# Reading a minibinder interface on a halobacterial acyl dehydratase

The target is an acyl dehydratase from Halobacteria: MYEGRTFQDYEIGERFESEGRTVTEADIRMFVGATGSTHPAHVDHEYCADHPLVDGVVAHGTLTLAVTDGFLSDEVTTPAALALNYGHENVRYVEPVYPGDTLSAAMEIIETDQRSEEWGSLTLDVELANQDDDAVLTETQTVIVATSENESVRD

The starting design is a helical minibinder of 86 residues: SSGVRRLLRKAARKIREGADPSFIRMTLANAMRLAARRRDPEKGLADLEAMAEMLRELGPEYLPMVEDFIAVAREDGMEKALERLN

In silico complex, binder last:
């Protein structure tokens, strides 16, 4: 029924690199609308003009995590026959992200664990970098992936 | 880095406007923290040198804090320089 990679197809050390995505002020405003996260650093240019730590409105750290998760989905979970995002660990927002910054992710499988006959987990180290090749976010992500023995997966 | 370049432009504007020196020093300190945390320390040092060059013209009263940071970073590493800002 479901087609794609199964748990057995993944190996520790396998790497994935995303395409780039430029963050825009529109992205920030839509994230505000979706979440209600209205801290002035994200919405008020006059506030930011007087702020010593930023220059202009900045993306939410959690917006950059959502972008990261989208990249992981493109490279890992969408190609899997059946998968779910399970968790994010040790998320660090290392550098501010401004409109105009282009982000991409590098991901590496650091652990695989077959949890049952039908399901296994992948643990990935994930780094989001900008156009200057500086890290802006680091995290560890766990996804659950169906095995080849899963009843919903043929073969 | 994008973050360093933005804060340098901000510091330059604030110096030209005659803004509060403690605000300017805080902006410069944050730019130094960003430069020191860069993945490539050589790029971080290049950022710090660009900051010093800007200050020689626009705000020489702020130059000692940046030069002291650079000296520590070169002698003892970026981590040690960061500890002195904290």
């Amino acid at each position: 029924m479901y087609e794609g990679r199964t748990f057995q197809d993944y190996e520790i050390g396998e790497r994935f690199e995303s395409e780039g995505r430029t963050v825009t002020e529109a992205d920030i405003r839509m994230f505000v609308g979706a979440t209600g996260s209205t801290h002035p650093a994200h919405v008020d240019h006059e506030y930011c003009a007087d702020h010593p730590l930023v220059d202009g409105v900045v993306a939410h750290g959690t917006l950059t995590l959502a972008v990261t998760d989208g990249f992981l989905s493109d490279e890992v979970t969408t190609p899997a026959a059946l998968a779910l995002n399970y968790g994010h660990e040790n998320v660090r927002y290392v550098e501010p992200v401004y409109p105009g910054d282009t982000l991409s992710a590098a991901m590496e499988i650091i652990e695989t664990d077959q949890r049952s006959e039908e399901w296994g987990s992948l643990t990935l180290d994930v780094e989001l970098a900008n156009q200057d090749d500086d890290a802006v976010l680091t995290e560890t992500q766990t996804v659950i992936v169906a095995t080849s023995e899963n009843e919903s997966v043929r073969d | 880095s994008s973050g360093v370049r933005r804060l340098l432009r901000k510091a330059a504007r604030k110096i030209r406007e005659g803004a509060d020196p403690s605000f300017i020093r805080m902006t410069l300190a944050n730019a130094m923290r960003l430069a020191a945390r860069r993945r490539d320390p050589e790029k971080g040092l290049a950022d710090l040198e660009a900051m010093a060059e800007m200050l020689r013209e626009l705000g020489p009263e702020y130059l000692p804090m940046v030069e002291d940071f650079i000296a520590v970073a070169r002698e003892d590493g970026m981590e040690k320089a960061l500890e002195r800002l904290n």

The site consists mostly of loops. On one side, target Pro52, Leu53 and Val54 form a hydrophobic patch between Asp50 and Asp55. Target Glu95, Pro96, Tyr98 and Asp101 supply more surface, along with an acidic cluster of Glu127, Asp132, Asp133 and Asp134. The binder meets them with its first two helices and the loop after helix 2.

Every structure and outcome here comes from computation, and none has been measured. Each step is made on, and compared with, the working design, meaning the best one so far.

## 1. K14Y

The replacement K14Y, in helix 1, gives a large predicted loss. Binder Lys14 forms a salt bridge with target Asp50, whereas the tyrosine variant cannot be placed reliably on the target. A flexible, positive side chain probably suits this acidic edge better than a bulky, neutral ring.

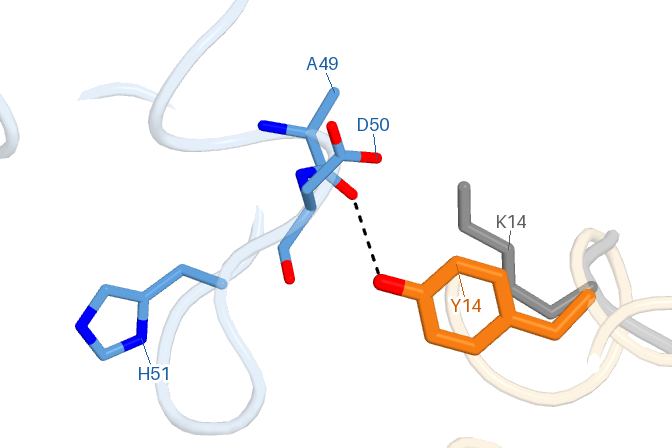
K14Y is shown beside target Ala49, Asp50 and His51, with the old side chain gray, the new one orange and the target's residues blue. Here and below, any dashes link polar atoms that lie close in one sampled model; the discussion ignores those that don't recur across predictions.

## 2. K10R

K10R, in the same helix, also brings a large predicted loss. Binder Lys10 hydrogen-bonds to the backbone of target Cys48, Ala49, His51 and Val54, and rests against Ala49 and Asp55. With arginine, no dependable binding arrangement emerges. Since the charge is preserved, shape is the likely issue: lysine's compact tip may fit a cradle of backbone oxygens that the broad guanidinium group cannot.

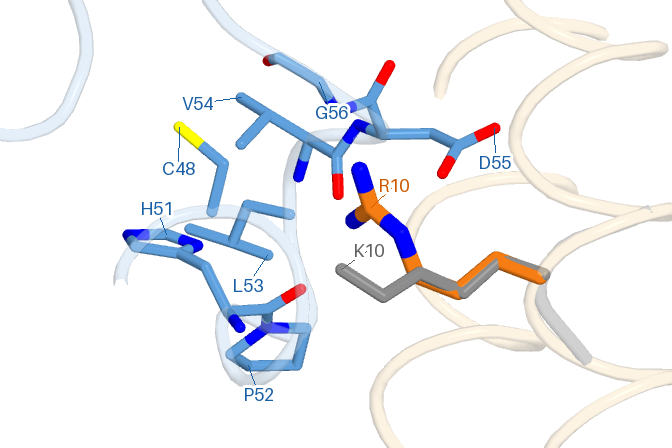
K10R is overlaid on the earlier pose, near target Cys48 and His51 through Gly56.

## 3. R38E

A large predicted loss follows R38E, in the loop after helix 2. Binder Arg38 lies against target Asp134 and forms a salt bridge with it, while the variant's position is uncertain. Reversing the charge plausibly turns attraction into repulsion.

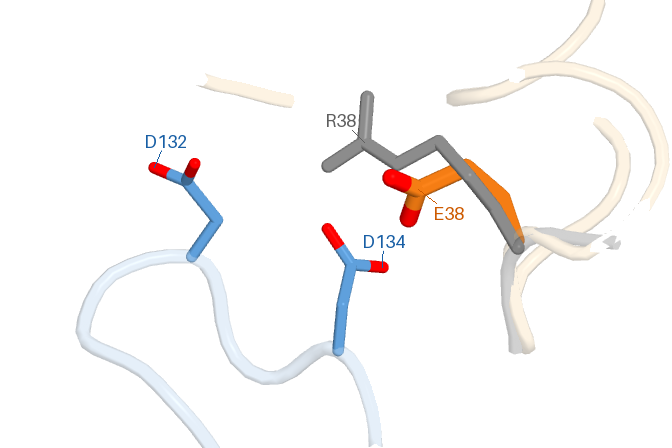
R38E is overlaid on the earlier pose beside target Asp132 and Asp134.

## 4. S1D and R39W

Together, S1D and R39W produce a large predicted loss. The binder's N-terminal Ser1 hydrogen-bonds to target Glu95. Its loop residue Arg39 forms salt bridges with target Glu127 and Asp133 and bonds to the Asp133 backbone. The variant has no trustworthy pose. Both replacements make the binder more negative against an acidic surface, so either could be responsible.

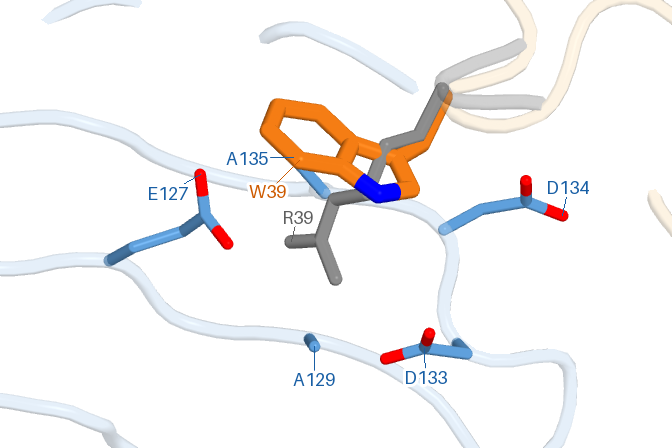
R39W is laid onto the earlier pose among target Glu127, Ala129 and Asp133 through Ala135.

## 5. S1R and R39E

Pairing S1R with R39E leads to a large predicted loss. The same starting contacts are at stake, and again the complex is too uncertain to read. Whatever an N-terminal arginine offers, it does not rescue a design that puts glutamate where target Glu127 and Asp133 would probably repel it.

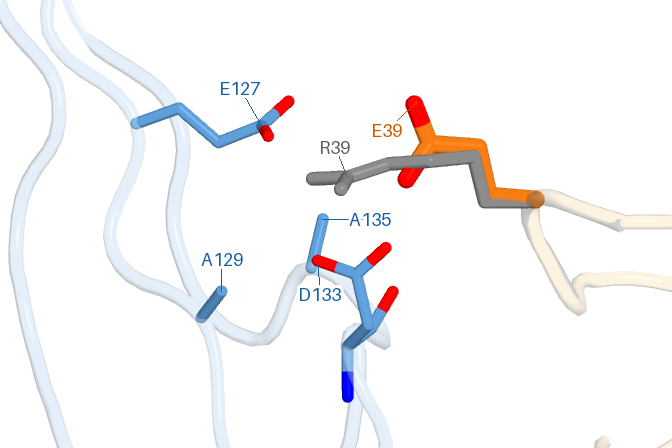
R39E is superimposed on the earlier pose with target Glu127, Ala129, Asp133 and Ala135.

## 6. R5K and R39A

R5K with R39A registers a predicted loss. Binder Arg5, in helix 1, forms a salt bridge with target Asp132. Lysine keeps that charge, while alanine removes the charge and reach of binder Arg39. No reliable pose results. The alanine is the likelier cause, though the pair does not isolate it.

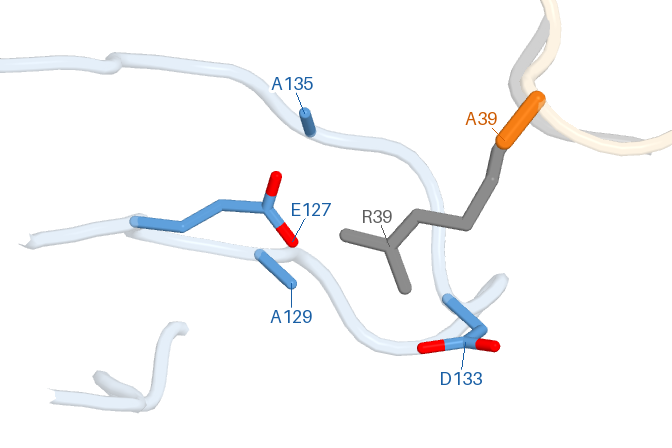
R39A appears on the earlier pose near target Glu127, Ala129, Asp133 and Ala135.

## 7. L7M

L7M, in helix 1, yields a predicted gain and enters the working design. Binder Leu7 touches target Val54, whereas Met7 also reaches Leu53 and Asp55. The longer, unbranched chain seems to follow this loop more closely. The gain comes even though binder Lys10 stops packing against target Ala49 and binder Lys14 loses its salt bridge to target Asp50, so that bridge is dispensable here.

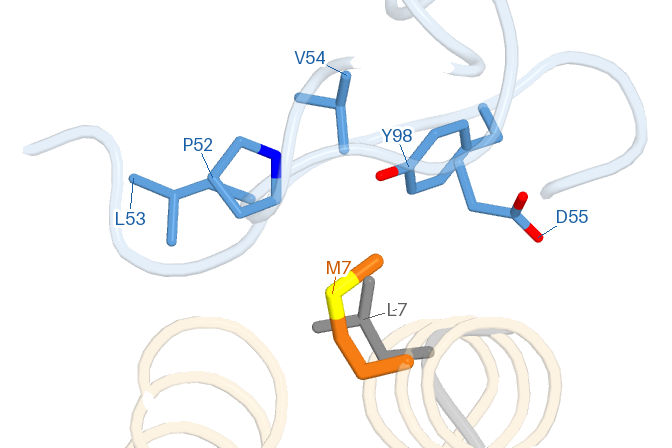
L7M faces target Pro52 through Asp55 and Tyr98.

## 8. N30Q and A73V

Combining N30Q and A73V adds a predicted gain, and both are carried forward. In helix 2, binder Gln30 packs against target Leu53 and hydrogen-bonds to its backbone, as Asn30 does just before the change. Binder position 73, in helix 4, has no lasting target contact with either side chain.

Elsewhere, binder Leu34 picks up target Glu95, while binder Ser2 and Arg5 lose their links to target Asp101 and Asp132, respectively. These contacts do not clearly explain the gain.

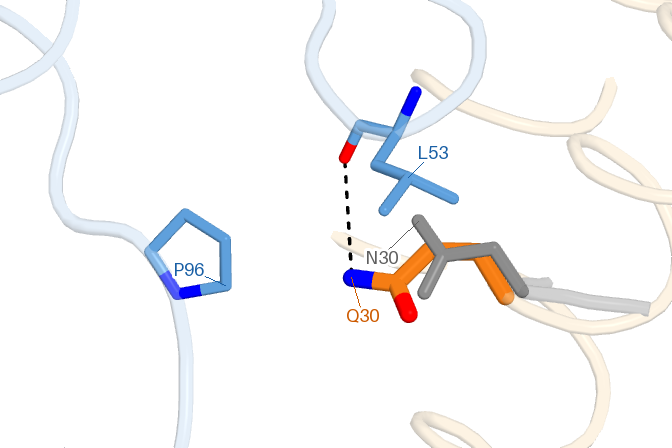
N30Q is drawn with target Leu53 and Pro96.

## 9. R6A and M26F

The result of R6A plus M26F is a predicted loss. Binder Arg6, in helix 1, bonds to the backbone of target Asp55 and packs against Asp55 and Tyr98. Alanine keeps only the Tyr98 contact. In helix 2, binder Phe26 touches target Leu53 as well as Met26's partner, Pro52.

Polar contacts appear near the binder's N-terminus, but its Met7 and Arg39 lose some of their contacts. A looser hold on target Asp55 may outweigh the additions, although the phenylalanine could contribute too.

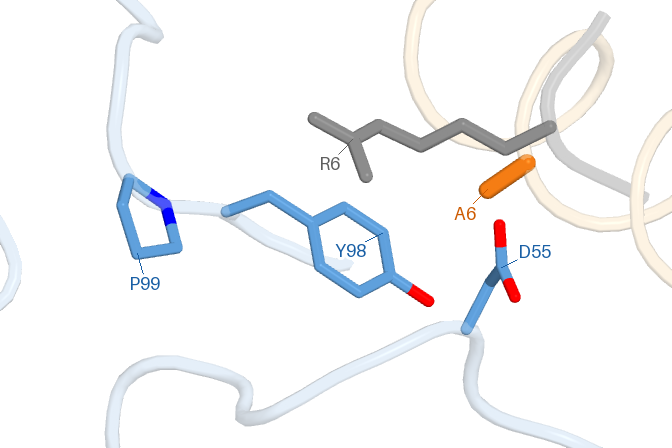
R6A is shown with target Asp55, Tyr98 and Pro99.

## 10. R9Y and Q30S

R9Y and Q30S together incur a predicted loss. Binder Arg9, in helix 1, only grazes target Asp55, and tyrosine makes no stable contact. Binder Ser30 scarcely reaches target Leu53, giving up glutamine's packing and backbone hydrogen bond. Serine's short reach is the more visible explanation, and a new salt bridge from binder Arg6 to target Asp55 does not compensate.

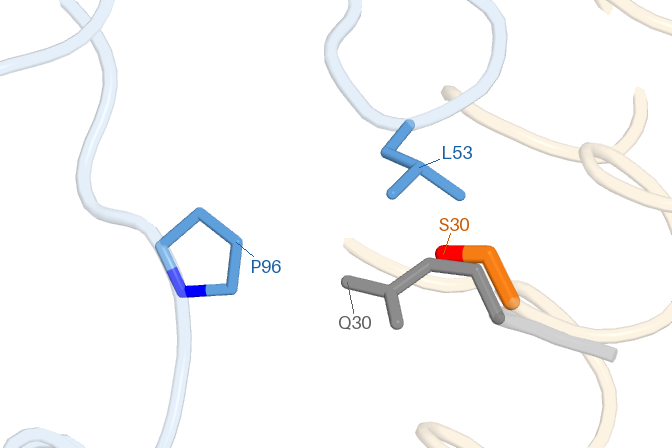
Q30S appears beside target Leu53 and Pro96.

## 11. R13Q

R13Q leaves the prediction essentially unchanged, and the working design keeps Arg13. This helix 1 residue forms a salt bridge with target Asp55, while glutamine finds no steady partner. Binder Arg6 pairs with that aspartate instead, which may explain the tolerance: a neighbor can cover for a missing charge.

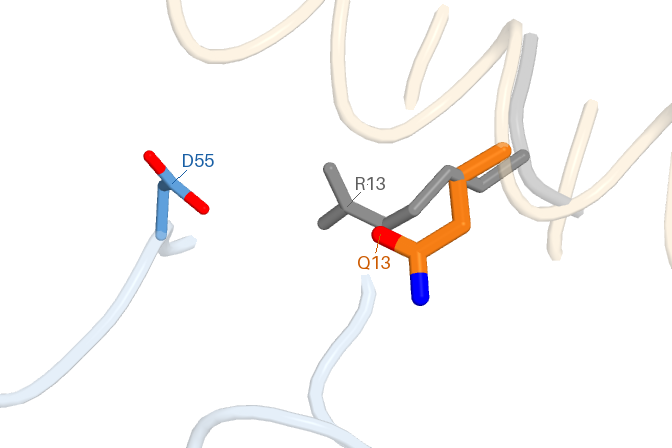
R13Q is shown with target Asp55.

## 12. S2R and T27V

With S2R and T27V comes a predicted gain, and both join the working design. At the start of helix 1, binder Arg2 keeps serine's backbone hydrogen bond to target Asp132. It adds a salt bridge to target Asp101, a bond to the Gly100 backbone and packing against Gln131.

In helix 2, binder Val27 trades threonine's hydrogen bond to the target Pro52 backbone for nonpolar contact with that proline. Binder Ser1 also settles against target Asp132, while binder Met7 leaves target Asp55. Both replacements look chemically apt, so neither gets sole credit.

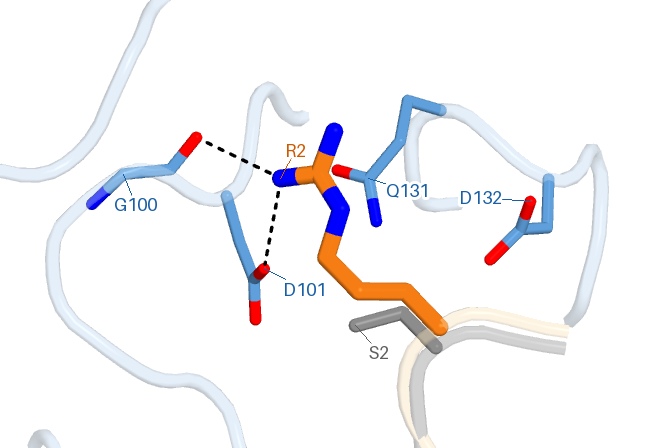
S2R is drawn among target Gly100, Asp101, Gln131 and Asp132.

## 13. R38N and R39F

The double replacement R38N and R39F causes a large predicted loss. Binder Asn38 has no persistent contact, and Phe39 lies against target Ala135 and Thr138. The loop's salt bridges to target Glu127, Asp133 and Asp134 all vanish. The binder's N-terminal contacts also rearrange, with Arg2 losing its hydrogen bonds to target Gly100 and Asp132. Nonpolar packing appears to be a poor substitute for charge pairing here.

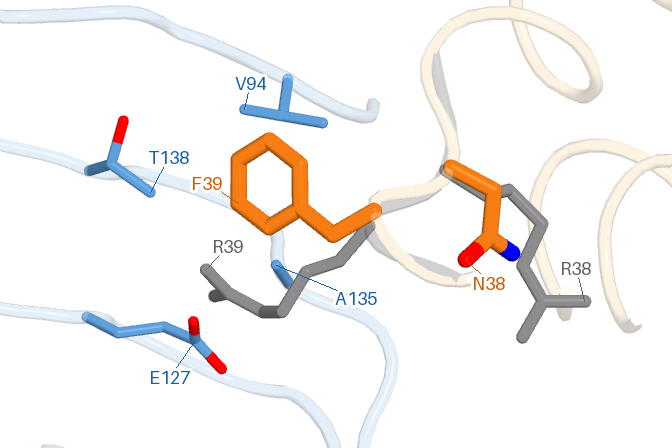
R38N and R39F are shown near target Val94, Glu127, Ala135 and Thr138, with the old binder laid onto the new pose.

## 14. M7L

M7L restores the original leucine, at a large predicted loss. Binder Met7 touches target Leu53 and Val54, but leucine reaches only Val54. Binder Arg6 also stops packing against target Asp55, and binder Gln30 loses its bond to the target Leu53 backbone. This agrees with step 7 and suggests that methionine helps seat its neighbors.

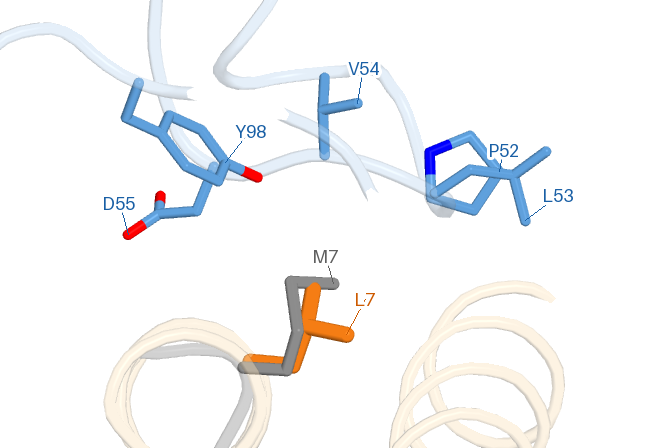
M7L is pictured against target Pro52 through Asp55 and Tyr98.

## 15. V27L and Q30E

V27L combined with Q30E shows a large predicted loss. Binder Leu27 still touches target Pro52, and binder Glu30 still touches target Leu53, but the backbone hydrogen bond disappears. Unlike glutamine, charged glutamate cannot donate that bond, and it brings negative charge to an acidic target. This may explain the loss, though leucine's bulk could matter too. New contacts from binder Arg6 and Lys10 to target Asp55 and Ala49 do not offset it.

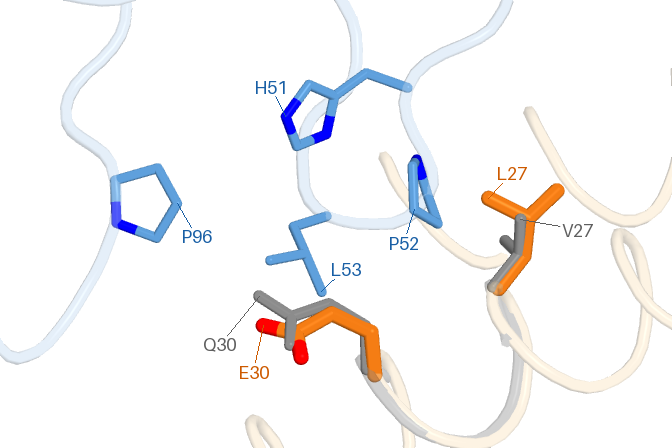
Q30E and V27L appear with target His51, Pro52, Leu53 and Pro96.

## 16. S1D and F23L

For S1D with F23L, the outcome is a predicted loss. Binder Ser1 rests against target Asp132, whereas aspartate sits close to the like charges of target Glu95, Asp132 and Asp134. In helix 2, binder Phe23 covers target Asp50, His51 and Pro52, while leucine retains only Pro52. Binder Arg6 also loses its packing against target Asp55. Repulsion and reduced coverage are both plausible costs.

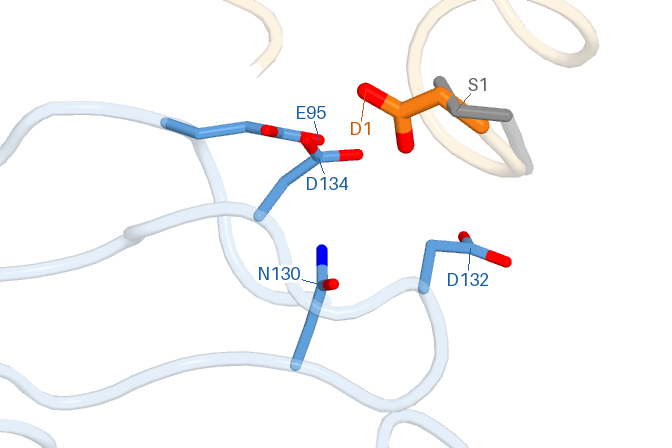
S1D is shown among target Glu95, Asn130, Asp132 and Asp134.

## 17. G3L and R39P

G3L and R39P amount to a large predicted loss. Binder Gly3, in helix 1, just brushes target Glu95 and Asp132, while leucine packs against Glu95, Tyr98 and Asp134. Binder Pro39 touches target Asp133 and Asp134 but lacks arginine's salt bridges and hydrogen bonds.

Binder Ser1 and Arg37 find new polar partners, yet Arg2 loses target Gly100 and Asp101. Leucine may displace the start of the helix while proline strips the loop of an important charge.

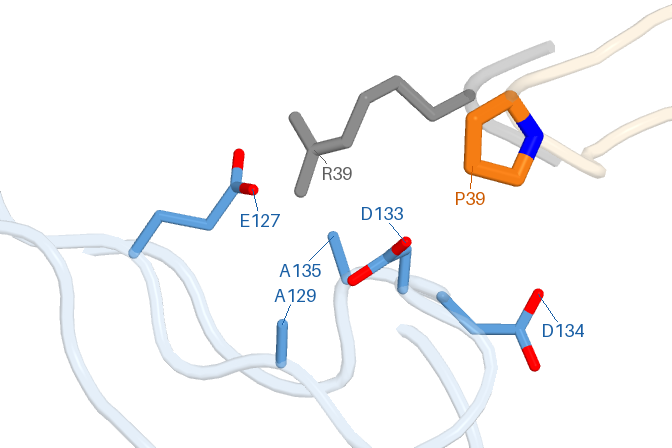
R39P is drawn with target Glu127, Ala129 and Asp133 through Ala135.

## 18. F23Y and Q30Y

Introducing F23Y and Q30Y results in a large predicted loss. Binder Tyr23 adds hydrogen bonds to the backbone of target Asp50 and His51, and keeps packing against Asp50 and Pro52 but not His51. Binder Tyr30 touches target Leu53 without glutamine's backbone bond. The rigid ring may be unable to reproduce that geometry, though the two effects cannot be separated. New hydrogen bonds alone do not guarantee a gain.

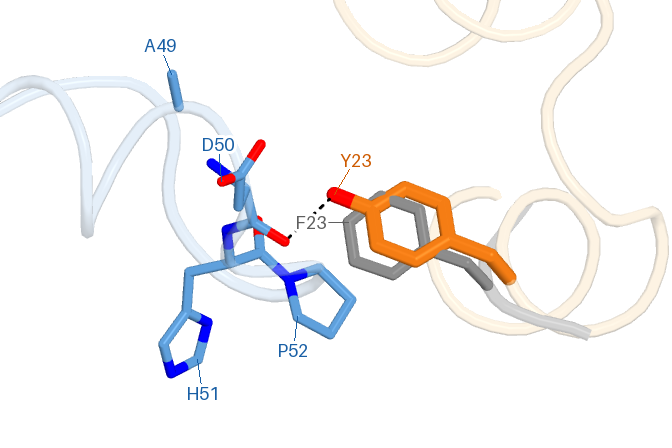
F23Y is shown beside target Ala49 through Pro52.

## The final design

The best design overall is the one from step 12: SRGVRRMLRKAARKIREGADPSFIRMVLAQAMRLAARRRDPEKGLADLEAMAEMLRELGPEYLPMVEDFIAVVREDGMEKALERLN

It carries S2R, L7M, T27V, N30Q and A73V, and shows a large predicted gain over the start, with a confidently modelled interface.

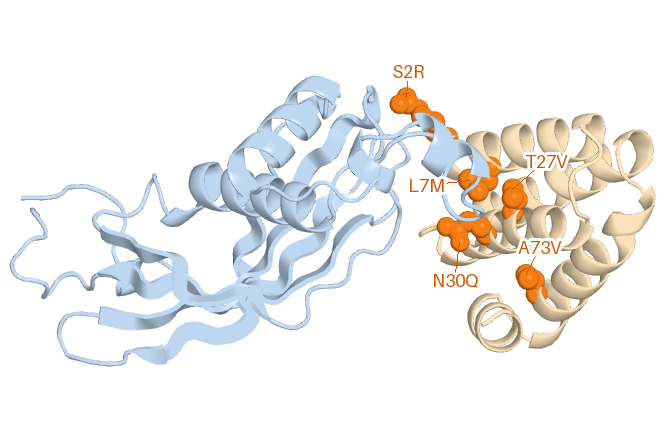
The whole final complex shows the target in pale blue, the binder in pale orange and the side chains that differ from the start as orange spheres.

## What this target wants from a binder

The predictions favor positive side chains facing the target's acidic regions. Binder Arg38 and Arg39 engage the cluster of target Glu127, Asp133 and Asp134, while binder Arg2 reaches target Asp101. Every variant lacking Arg39 fares worse, although each carries a second replacement.

Along the target's Cys48 to Asp55 stretch, they favor hydrogen-bond donors that fit the backbone: binder Lys10, Arg6 and Gln30, plus Lys14, which ends up bonded to target Ala49. Close nonpolar packing completes this face, with binder Met7 on target Leu53 and Val54, and binder Phe23, Met26 and Val27 around target Pro52. Single replacements give the clearest support for binder Met7, Lys10, Lys14 and Arg38, whereas Arg13 can give way to glutamine.

The predictions disfavor designs with acidic residues at binder positions 1, 30, 38 or 39, and those that exchange these donors for aromatic rings or short side chains. They also discourage two seemingly conservative choices, arginine at position 10 and leucine at position 7, where the shape of the side chain appears to matter as well as its chemical class.